# An antibody Fv interface with ketosteroid isomerase

An arginine on a surface loop stands out among the acidic side chains of this site on ketosteroid isomerase, a bacterial enzyme. Beside it runs a helix lined with alanine, serine and threonine. The binder is an antibody Fv.

Target sequence: MHNDLQLIKDLYAAAEGKTLDVEKFVSFFAEDAYVRNVPAEVEFRGADIATVASSMATAFPDVHRELFSTYVTDGVVIVELAIRGTHKGDLVTPTGIIPPTGKTIDVPCCDVFHIEDGKVVSFHCYNAASIMQQQLSRPD

Starting Fv: VH: QVQLQESGPGLVKPSETLSLTCTVSGFPVSVNLLHWVRQAPGKGLEWLGVILPAEVTFYNTPFTSRLTISVDTSKNQFSLKLSSVTAADTAVYYCARSHDNAFDHWGQGTLVTVSS VL: EIVLTQSPDFQSVTPKEKVTITCRASQSVKDFLHWYQQKPDQSPKLLIKHATELESGIPSRFSGSGSGTDFTLTINSLEAEDAATYYCQQSKRWPVTFGQGTKLEIK

A model of the two together, with the target as the first chain:
Amino acid sequence: MHNDLQLIKDLYAAAEGKTLDVEKFVSFFAEDAYVRNVPAEVEFRGADIATVASSMATAFPDVHRELFSTYVTDGVVIVELAIRGTHKGDLVTPTGIIPPTGKTIDVPCCDVFHIEDGKVVSFHCYNAASIMQQQLSRPD
Amino acid sequence: QVQLQESGPGLVKPSETLSLTCTVSGFPVSVNLLHWVRQAPGKGLEWLGVILPAEVTFYNTPFTSRLTISVDTSKNQFSLKLSSVTAADTAVYYCARSHDNAFDHWGQGTLVTVSS
Amino acid sequence: EIVLTQSPDFQSVTPKEKVTITCRASQSVKDFLHWYQQKPDQSPKLLIKHATELESGIPSRFSGSGSGTDFTLTINSLEAEDAATYYCQQSKRWPVTFGQGTKLEIK
């Protein structure tokens, strides 16, 4: 009955770098929810879920998520998207912090959301980390 | 060798603004969760607020109208301003970093006394 | 907000005895519960994170247990240097809250 797709669209809107609203972003998650950055092999739980949106916006203040395809089934939303932005701040990776390069990114991503009672209970981010690394390492 | 160090005036007059700075070394303030916690003499710990990456702040409810937390990334510092202070704001003020939800590094603390 | 209630508020203890401190949350915090030691005129020091995980550099006589709403910090074979005030803290949601503290003194 509730519109799971609209909930996820509102979640992405709260995470846009230029209109960042971290309190609203966190409000979409259930109490025991977690976010997994799958290629980084790291999870964010509890109060740390706030850093999912704020850390991305630090590295890419203009971060934008362009949604291409959405697939909705009973309590699951899957989104194919691109993560786009300009690398203007410190970026945390599994191997360290990458200082600003000034380079643009256009990173394919597939996000899988599980939703219960109008709240996200899990968010798995299958971002194309190798493509992002390649884009940030390119010669000018 | 992570270090946090509070600095600022130890005495503030009632109705004025309490202002403190935390100088950080060993990690960049831009990508960490940075908190202010205080402790009134003989009392327990009270969380004041946090500043997140992208300079996003959350304040404990009693302080939302009086508290400002900010960062200066060029100096690797973050600051506290608490306006309209009273004797009830007399406390030791700590800056701290959280990681994986726990406060793993604390400053030494600085006593601020609010008195005429 | 989530209220944490510690017990006891104060305990006079003998070296080499086992000491148990409890923390009760007003609602479930799952394992988002952490323990700190604060000696007089010092800043707090993290002992246990996520209810049971001993922080690096902390003596093995410290241990934590519990989940949900009921948590215990245990000091096996107390040492004189363990005289301090102990706080629990939850991190499940903001605002971050602390227990009122448990003060241990040596007899």
């Amino acid at each position: 009955m509730h519109n799971d797709l609209q909930l996820i669209k509102d979640l992405y809107a709260a995470a846009e770098g230029k209109t960042l609203d971290v309190e609203k972003f966190v409000s979409f998650f259930a109490e025991d929810a977690y976010v997994r950055n799958v290629p980084a092999e790291v999870e964010f739980r509890g109060a740390d879920i706030a850093t999912v949106a704020s850390s991305m916006a630090t590295a890419f203040p203009d971060v934008h998520r362009e949604l291409f395809s959405t697939y909705v089934t009973d309590g699951v939303v899957i989104v194919e998207l691109a993560i786009r932005g300009t690398h203007k701040g410190d970026l945390v990776t599994p191997t360290g912090i990458i200082p600003p390069t000034g380079k643009t990114i256009d990173v394919p991503c597939c996000d899988v959301f599980h939703i219960e009672d109008g709240k996200v209970v899990s968010f798995h981010c299958y971002n194309a980390a190798s493509i992002m690394q390649q884009q940030l390492s390119r010669p000018d | 060798q992570v270090q946090l160090q509070e600095s600022g005036p130890g005495l503030v007059k009632p109705s004025e603004t309490l202002s403190l700075t935390c100088t950080v070394s060993g990690f960049p303030v831009s990508v960490n969760l940075l908190h202010w916690v205080r402790q009134a003499p003989g009392k327990g710990l009270e969380w004041l607020g946090v500043i997140l990456p992208a300079e996003v702040t959350f304040y404990n409810t009693p302080f939302t109208s009086r508290l400002t937390i900010s960062v200066d990334t060029s100096k690797n510092q973050f600051s506290l301003k608490l306006s309209s202070v009273t004797a009830a704001d007399t406390a030791v003020y700590y800056c701290a970093r959280s990681h994986d939800n726990a406060f793993d590094h604390w400053g030494q603390g600085t006593l601020v006394t609010v008195s005429s | 907000e989530i209220v944490l209630t510690q017990s006891p508020d104060f305990q006079s203890v003998t070296p080499k005895e086992k000491v148990t401190i409890t923390c009760r949350a007003s609602q479930s915090v799952k394992d988002f519960l952490h323990w700190y030691q604060q000696k007089p005129d010092q800043s707090p020091k993290l002992l246990i994170k996520h209810a049971t995980e001993l922080e690096s550099g902390i003596p093995s006589r410290f241990s934590g247990s519990g989940s949900g709403t009921d948590f215990t910090l245990t000091i096996n074979s107390l040492e004189a240097e363990d005289a301090a005030t102990y706080y629990c803290q939850q991190s499940k949601r903001w605002p971050v809250t602390f227990g009122q503290g448990t003060k241990l003194e040596i007899k």

All structures and binding outcomes here are computed predictions, with no experimental measurements behind them. Binder residues carry the prefix VH or VL, unprefixed residues belong to the target, and numbering is sequential along each chain. Each mutant is made from and compared with the current lead, initially the starting Fv.

## VH loops at the helix and the D90 loop

It seems that VH P53H, when placed in the current lead, is highly unfavorable to predicted binding. The CDR-H2 proline rests against S54 and S55 on the target helix, whereas the mutant cannot be placed reliably on the target. Proline is compact and restrains its backbone, so histidine may both crowd the helix and loosen the loop.

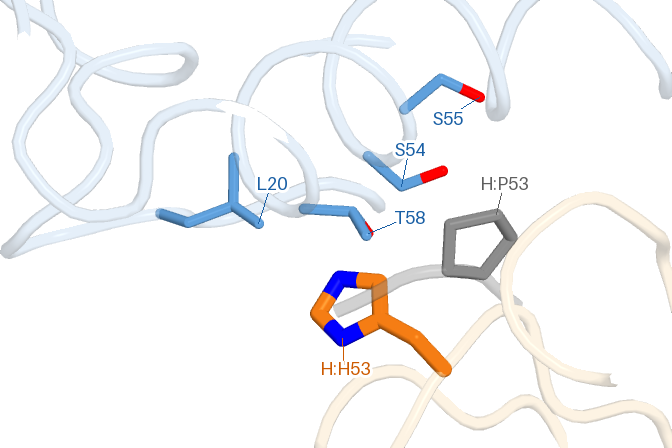
VH P53H is overlaid on the current lead's pose near S54, S55 and T58, with the old side chain gray, the new one orange and target residues blue. Dashes in these pictures mark polar contacts in a single prediction; some don't hold up in repeat predictions, and the text doesn't count them.

There is reason to expect that VH V31K makes binding much weaker. This CDR-H1 valine lies against D90 and V92. Lysine could in principle pair with D90, but no dependable complex emerges. Its flexible, charged side chain may be a poor partner for the nonpolar V92.

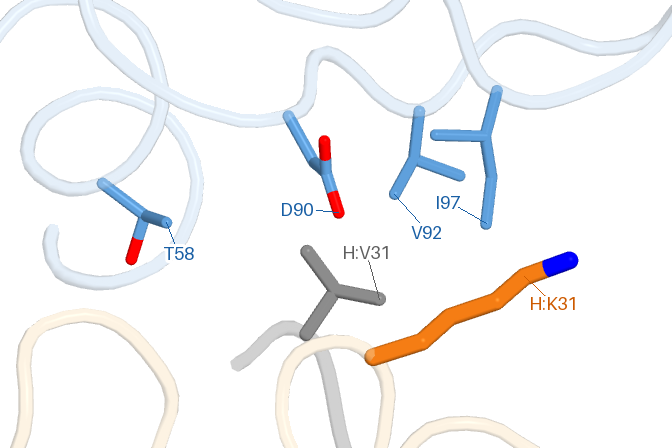
VH V31K is shown with target T58, D90, V92 and I97.

If VH S30N is introduced, the predicted verdict is severe impairment. The serine forms a hydrogen bond to D90, and with asparagine the binding geometry becomes uncertain. An amide can also donate hydrogen bonds, so the difficulty may lie in its greater reach or its effect on loop shape.

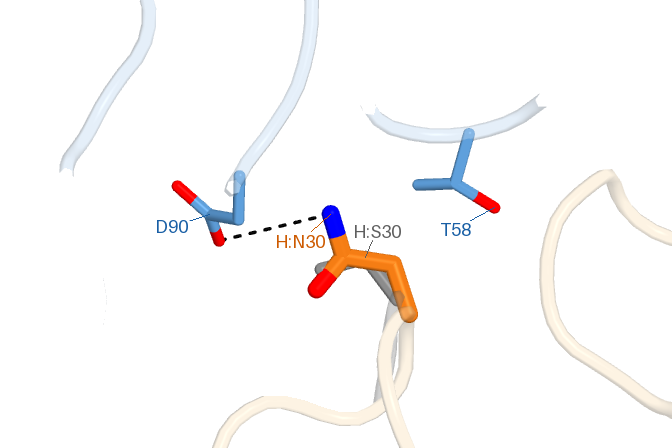
VH S30N is shown with target T58 and D90.

With VH A54L in place, the target is predicted to be engaged far less well than by the current lead. The alanine touches A57 while its backbone hydrogen-bonds to T58. The mutant has no well-defined placement, plausibly because so close an approach leaves little room for leucine.

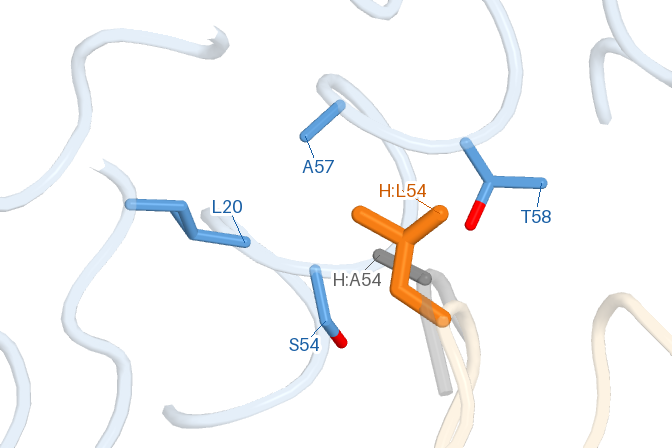
VH A54L appears beside target S54, A57 and T58.

The binder is changed by VH P53L, and a large loss in computed binding follows. Leucine takes the place of the ring against S54 and S55, and no reliable arrangement is found. Since a nonpolar replacement fares as poorly as histidine, size or backbone restraint probably matters more here than polarity.

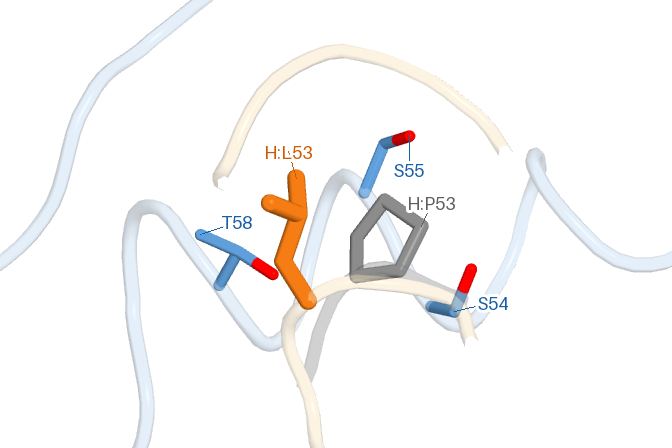
VH P53L is overlaid on the current lead's pose near target S54, S55 and T58.

## CDR-L3 and CDR-H2 along the helix

It seems that VL W94F, when placed in the current lead, is favorable to predicted binding. Tryptophan contacts A47 and A50, while phenylalanine retains only A47, so the contacts alone do not explain the gain. The smaller ring may fit more easily between the helix and the neighboring binder loops. This mutant becomes the current lead.

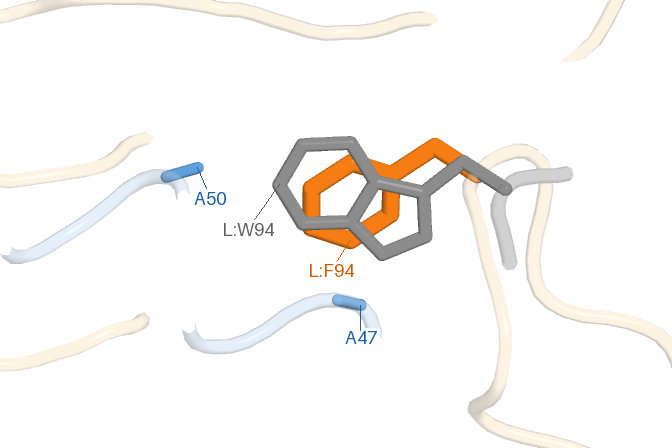
VL W94F is shown with target A47 and A50.

There is reason to expect that VH P53Y greatly weakens binding. With tyrosine in place of the proline at S54 and S55, the Fv has no trustworthy orientation. Like histidine and leucine, tyrosine adds bulk and frees the backbone, and either effect could be responsible.

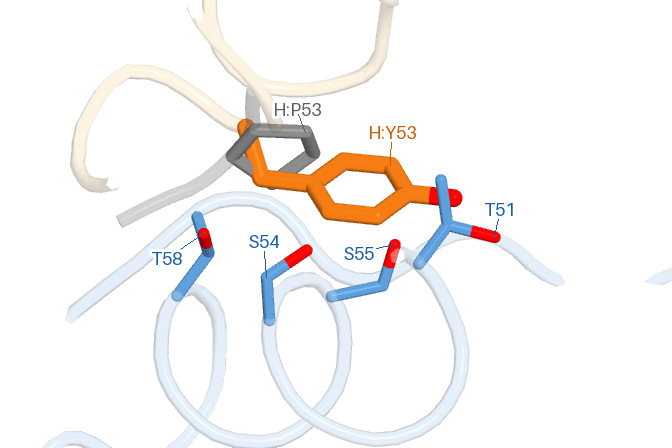
VH P53Y is overlaid on the current lead's pose near target T51, S54, S55 and T58.

If VH P53L is introduced again, now alongside VL W94F, the prediction is once more severe impairment. Proline's fit against the helix serines gives way to an unresolved complex. The VL replacement apparently does nothing to make leucine acceptable here.

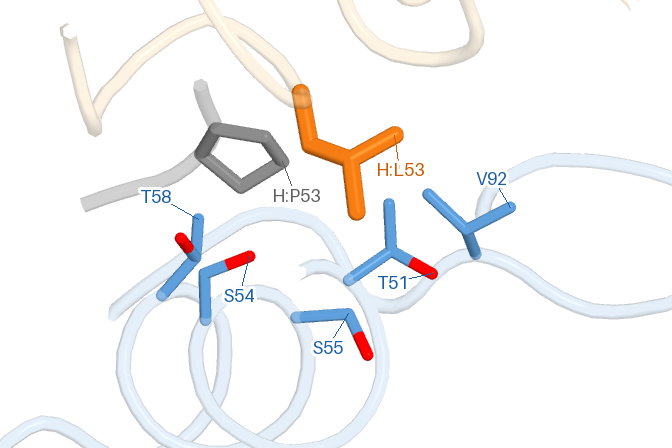
VH P53L appears with target T51, S54, S55, T58 and V92.

With VH L33H, VH L52Y, VL K30E and VL K92V in place, modelled engagement is far poorer than for the current lead. Beforehand, VH L33 touches T51, and VH L52 touches A50 and S54. VL K30 lies against D32, close to the like charge of R45. VL K92 forms a salt bridge with E31 and a backbone hydrogen bond with A47.

The mutant yields no reliable contacts. Valine cannot preserve the salt bridge, and glutamate may trade repulsion from R45 for repulsion from D32, but the loss cannot be assigned to any one replacement.

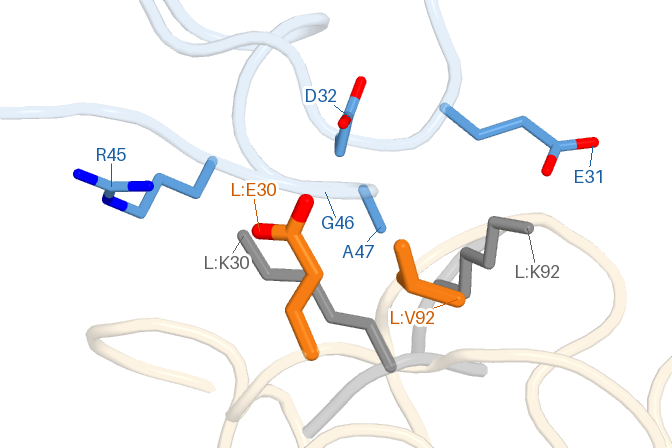
VL K92V and VL K30E are shown with target E31, D32, R45, G46 and A47.

The binder is changed by VH L52Y alone, and what follows is enhanced predicted binding. Where leucine meets A50 and S54, tyrosine lies across A47, A50 and T51 and hydrogen-bonds to the A47 backbone. Small side chains leave this part of the helix accessible, which probably suits a flat ring with a polar tip.

Elsewhere, VH N101 gains a hydrogen bond to the A47 backbone, and VL D31 gains a salt bridge with R45. The backbone hydrogen bond from VH N101 to D48 is lost, as are the contacts of VH A54 with A57 and VH F58 with V22. VH L52Y joins VL W94F in the current lead.

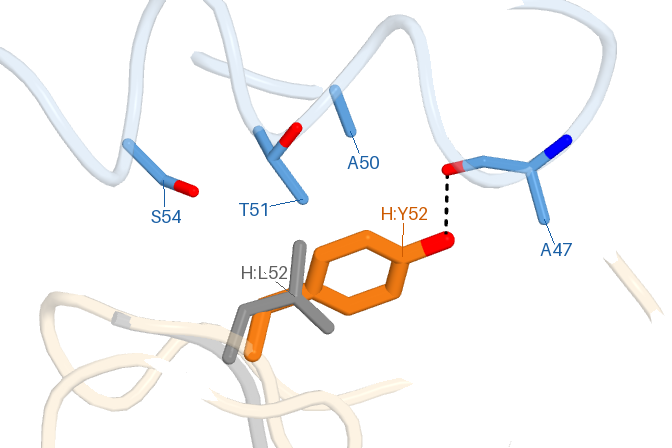
VH L52Y is shown with target A47, A50, T51 and S54.

## CDR-H1 and the edges of the site

It seems that VH V31N, VH F58K, VH H99F and VL D31N, placed together in the current lead, are highly unfavorable to predicted binding. In the lead, VH V31 meets D90 and V92, VH F58 rests on E23, VH H99 only grazes D48, and VL D31 pairs with R45. No settled complex is obtained for the mutant. Losing the salt bridge and the nonpolar contact with V92 could both contribute, although their effects are not separated.

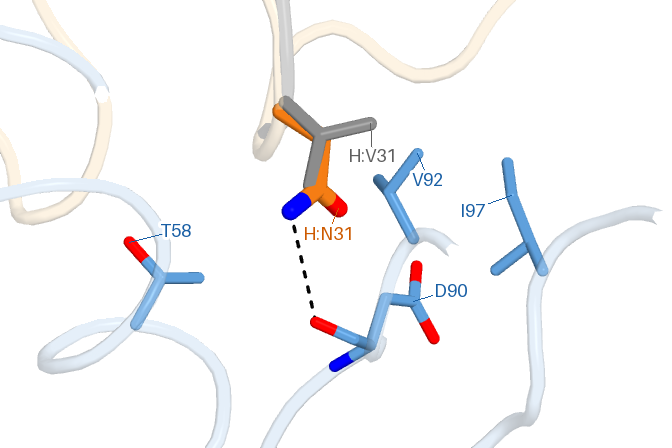
VH V31N appears with target T58, D90, V92 and I97.

There is reason to expect that VH V31Y makes binding much weaker. Valine fits against D90 and V92, whereas the tyrosine mutant cannot be positioned with confidence. The larger ring may be hard to accommodate with the rest of the Fv as it stands.

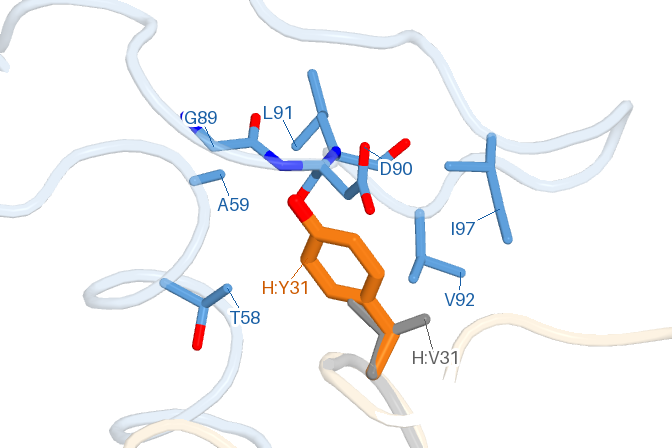
VH V31Y is overlaid on the current lead's pose near target T58, A59, D90 and V92.

If VH L33I is introduced, the computed verdict for binding is impairment. Both isomers touch T51, so the contacts offer no explanation. Branching nearer the backbone may alter the local fit in this background. The current lead is retained.

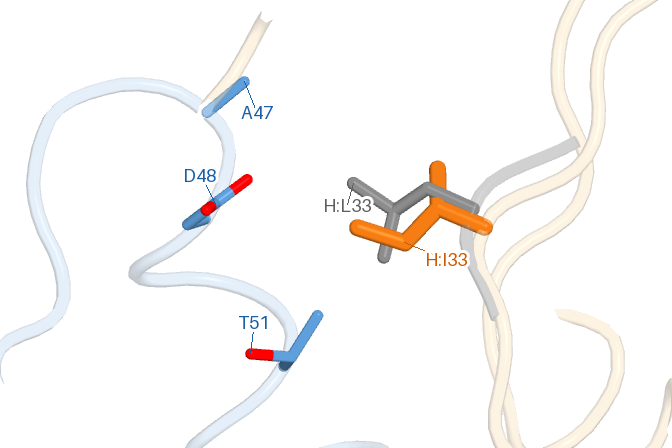
VH L33I is shown with target A47, D48 and T51.

With VH V31Y, VH L33I, VH V56F and VL P95R in place, the target is predicted to be engaged far better than by the current lead. VH Y31 keeps valine's contacts with D90 and V92, extends to S55 and T58, and hydrogen-bonds to the backbones of A59 and D90. It thus spans the helix and the adjacent loop. VH I33 reaches D48 as well as T51, and VH F56 adds E23 to valine's contact with V22. Neither proline nor arginine at VL 95 touches the target consistently.

Other residues adjust. VH N101 regains its backbone hydrogen bond to D48, VL F94 reaches E23, and VL R93 exchanges its salt bridge with E31 for a hydrogen bond to the F29 backbone. VH S30 loses its bond to D90, and VH D100 no longer holds its negative charge close to D48.

VH V31Y and VH L33I are each detrimental alone in the same lead, so their effects depend on context. VH V56F or VL P95R might shift the seating of the Fv, the latter by reshaping CDR-L3, but neither is tested alone. All four replacements are carried forward.

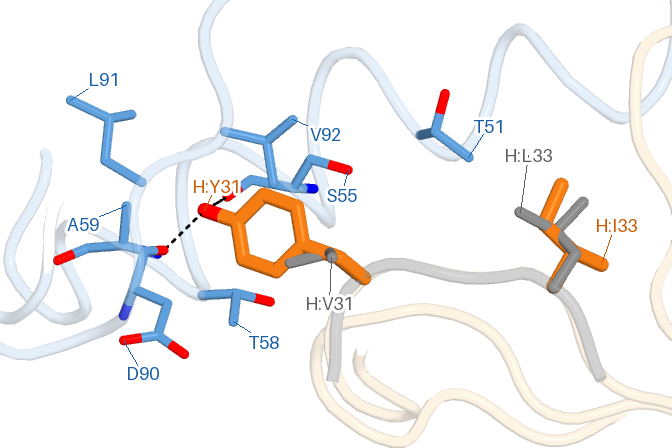
VH V31Y and VH L33I are shown with target T51, S55, T58, A59, D90 and V92.

## The region around D48

The binder is changed by VH N101W, and a steep fall in predicted binding follows. This CDR-H3 asparagine hydrogen-bonds to the backbones of R45 and A47, while its own backbone bonds to D48. The mutant has no dependable binding mode. A bulky indole probably cannot reproduce the paired donor and acceptor of a small amide.

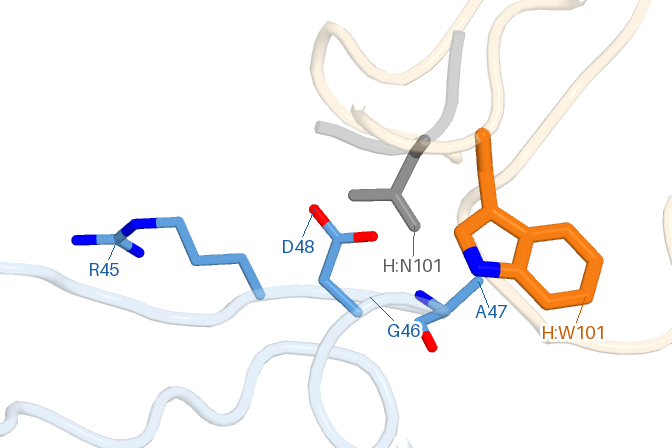
VH N101W appears with target R45, G46, A47 and D48.

It seems that VH I33Y, when placed in the current lead, is strongly unfavorable to modelled binding. Isoleucine sits against D48 and T51, and tyrosine leaves the complex ill defined. The space next to the helix may be too shallow for the ring, and the current lead stands.

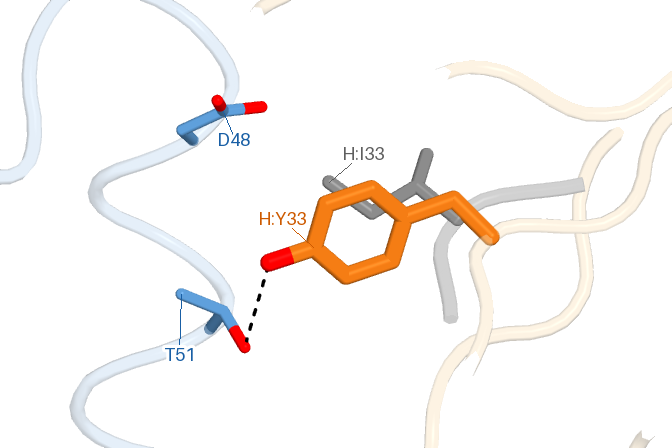
VH I33Y is shown with target D48 and T51.

## The interface as a whole

The best design overall carries VH V31Y, VH L33I, VH L52Y, VH V56F, VL W94F and VL P95R. It is predicted to bind far better than the starting Fv, and its interface is modelled with confidence.

Final Fv: VH: QVQLQESGPGLVKPSETLSLTCTVSGFPVSYNILHWVRQAPGKGLEWLGVIYPAEFTFYNTPFTSRLTISVDTSKNQFSLKLSSVTAADTAVYYCARSHDNAFDHWGQGTLVTVSS VL: EIVLTQSPDFQSVTPKEKVTITCRASQSVKDFLHWYQQKPDQSPKLLIKHATELESGIPSRFSGSGSGTDFTLTINSLEAEDAATYYCQQSKRFRVTFGQGTKLEIK

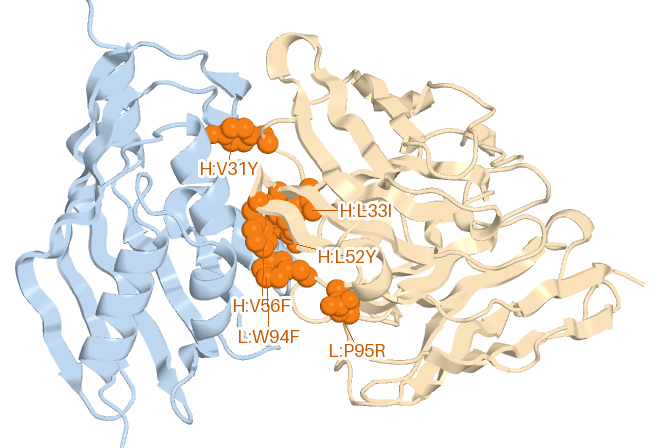
The final complex is shown with the target pale blue, the Fv pale orange and side chains that differ from the start as orange spheres.

The predictions favor aromatic rings over the target's helical surfaces. Tyrosine at VH 52 covers A47, A50 and T51 while bonding to the backbone, and phenylalanine is preferred to tryptophan at VL 94, where it finally meets V22, E23, V26 and A50. VH Y31, VH I33, VH F56 and VL R95 are supported only as a set.

Close to the target backbone, the predictions favor compact residues: proline at VH 53, alanine at VH 54, an aliphatic side chain at VH 33 and a hydrogen-bonding asparagine at VH 101. At the charged edge, the best model pairs VL K30 with D32, VL D31 with R45 and VL K92 with E31, although none of these pairs is tested alone. The changes predicted to be worth avoiding are added bulk at the compact positions, asparagine at VH 30, and lysine or an unaccompanied tyrosine at VH 31.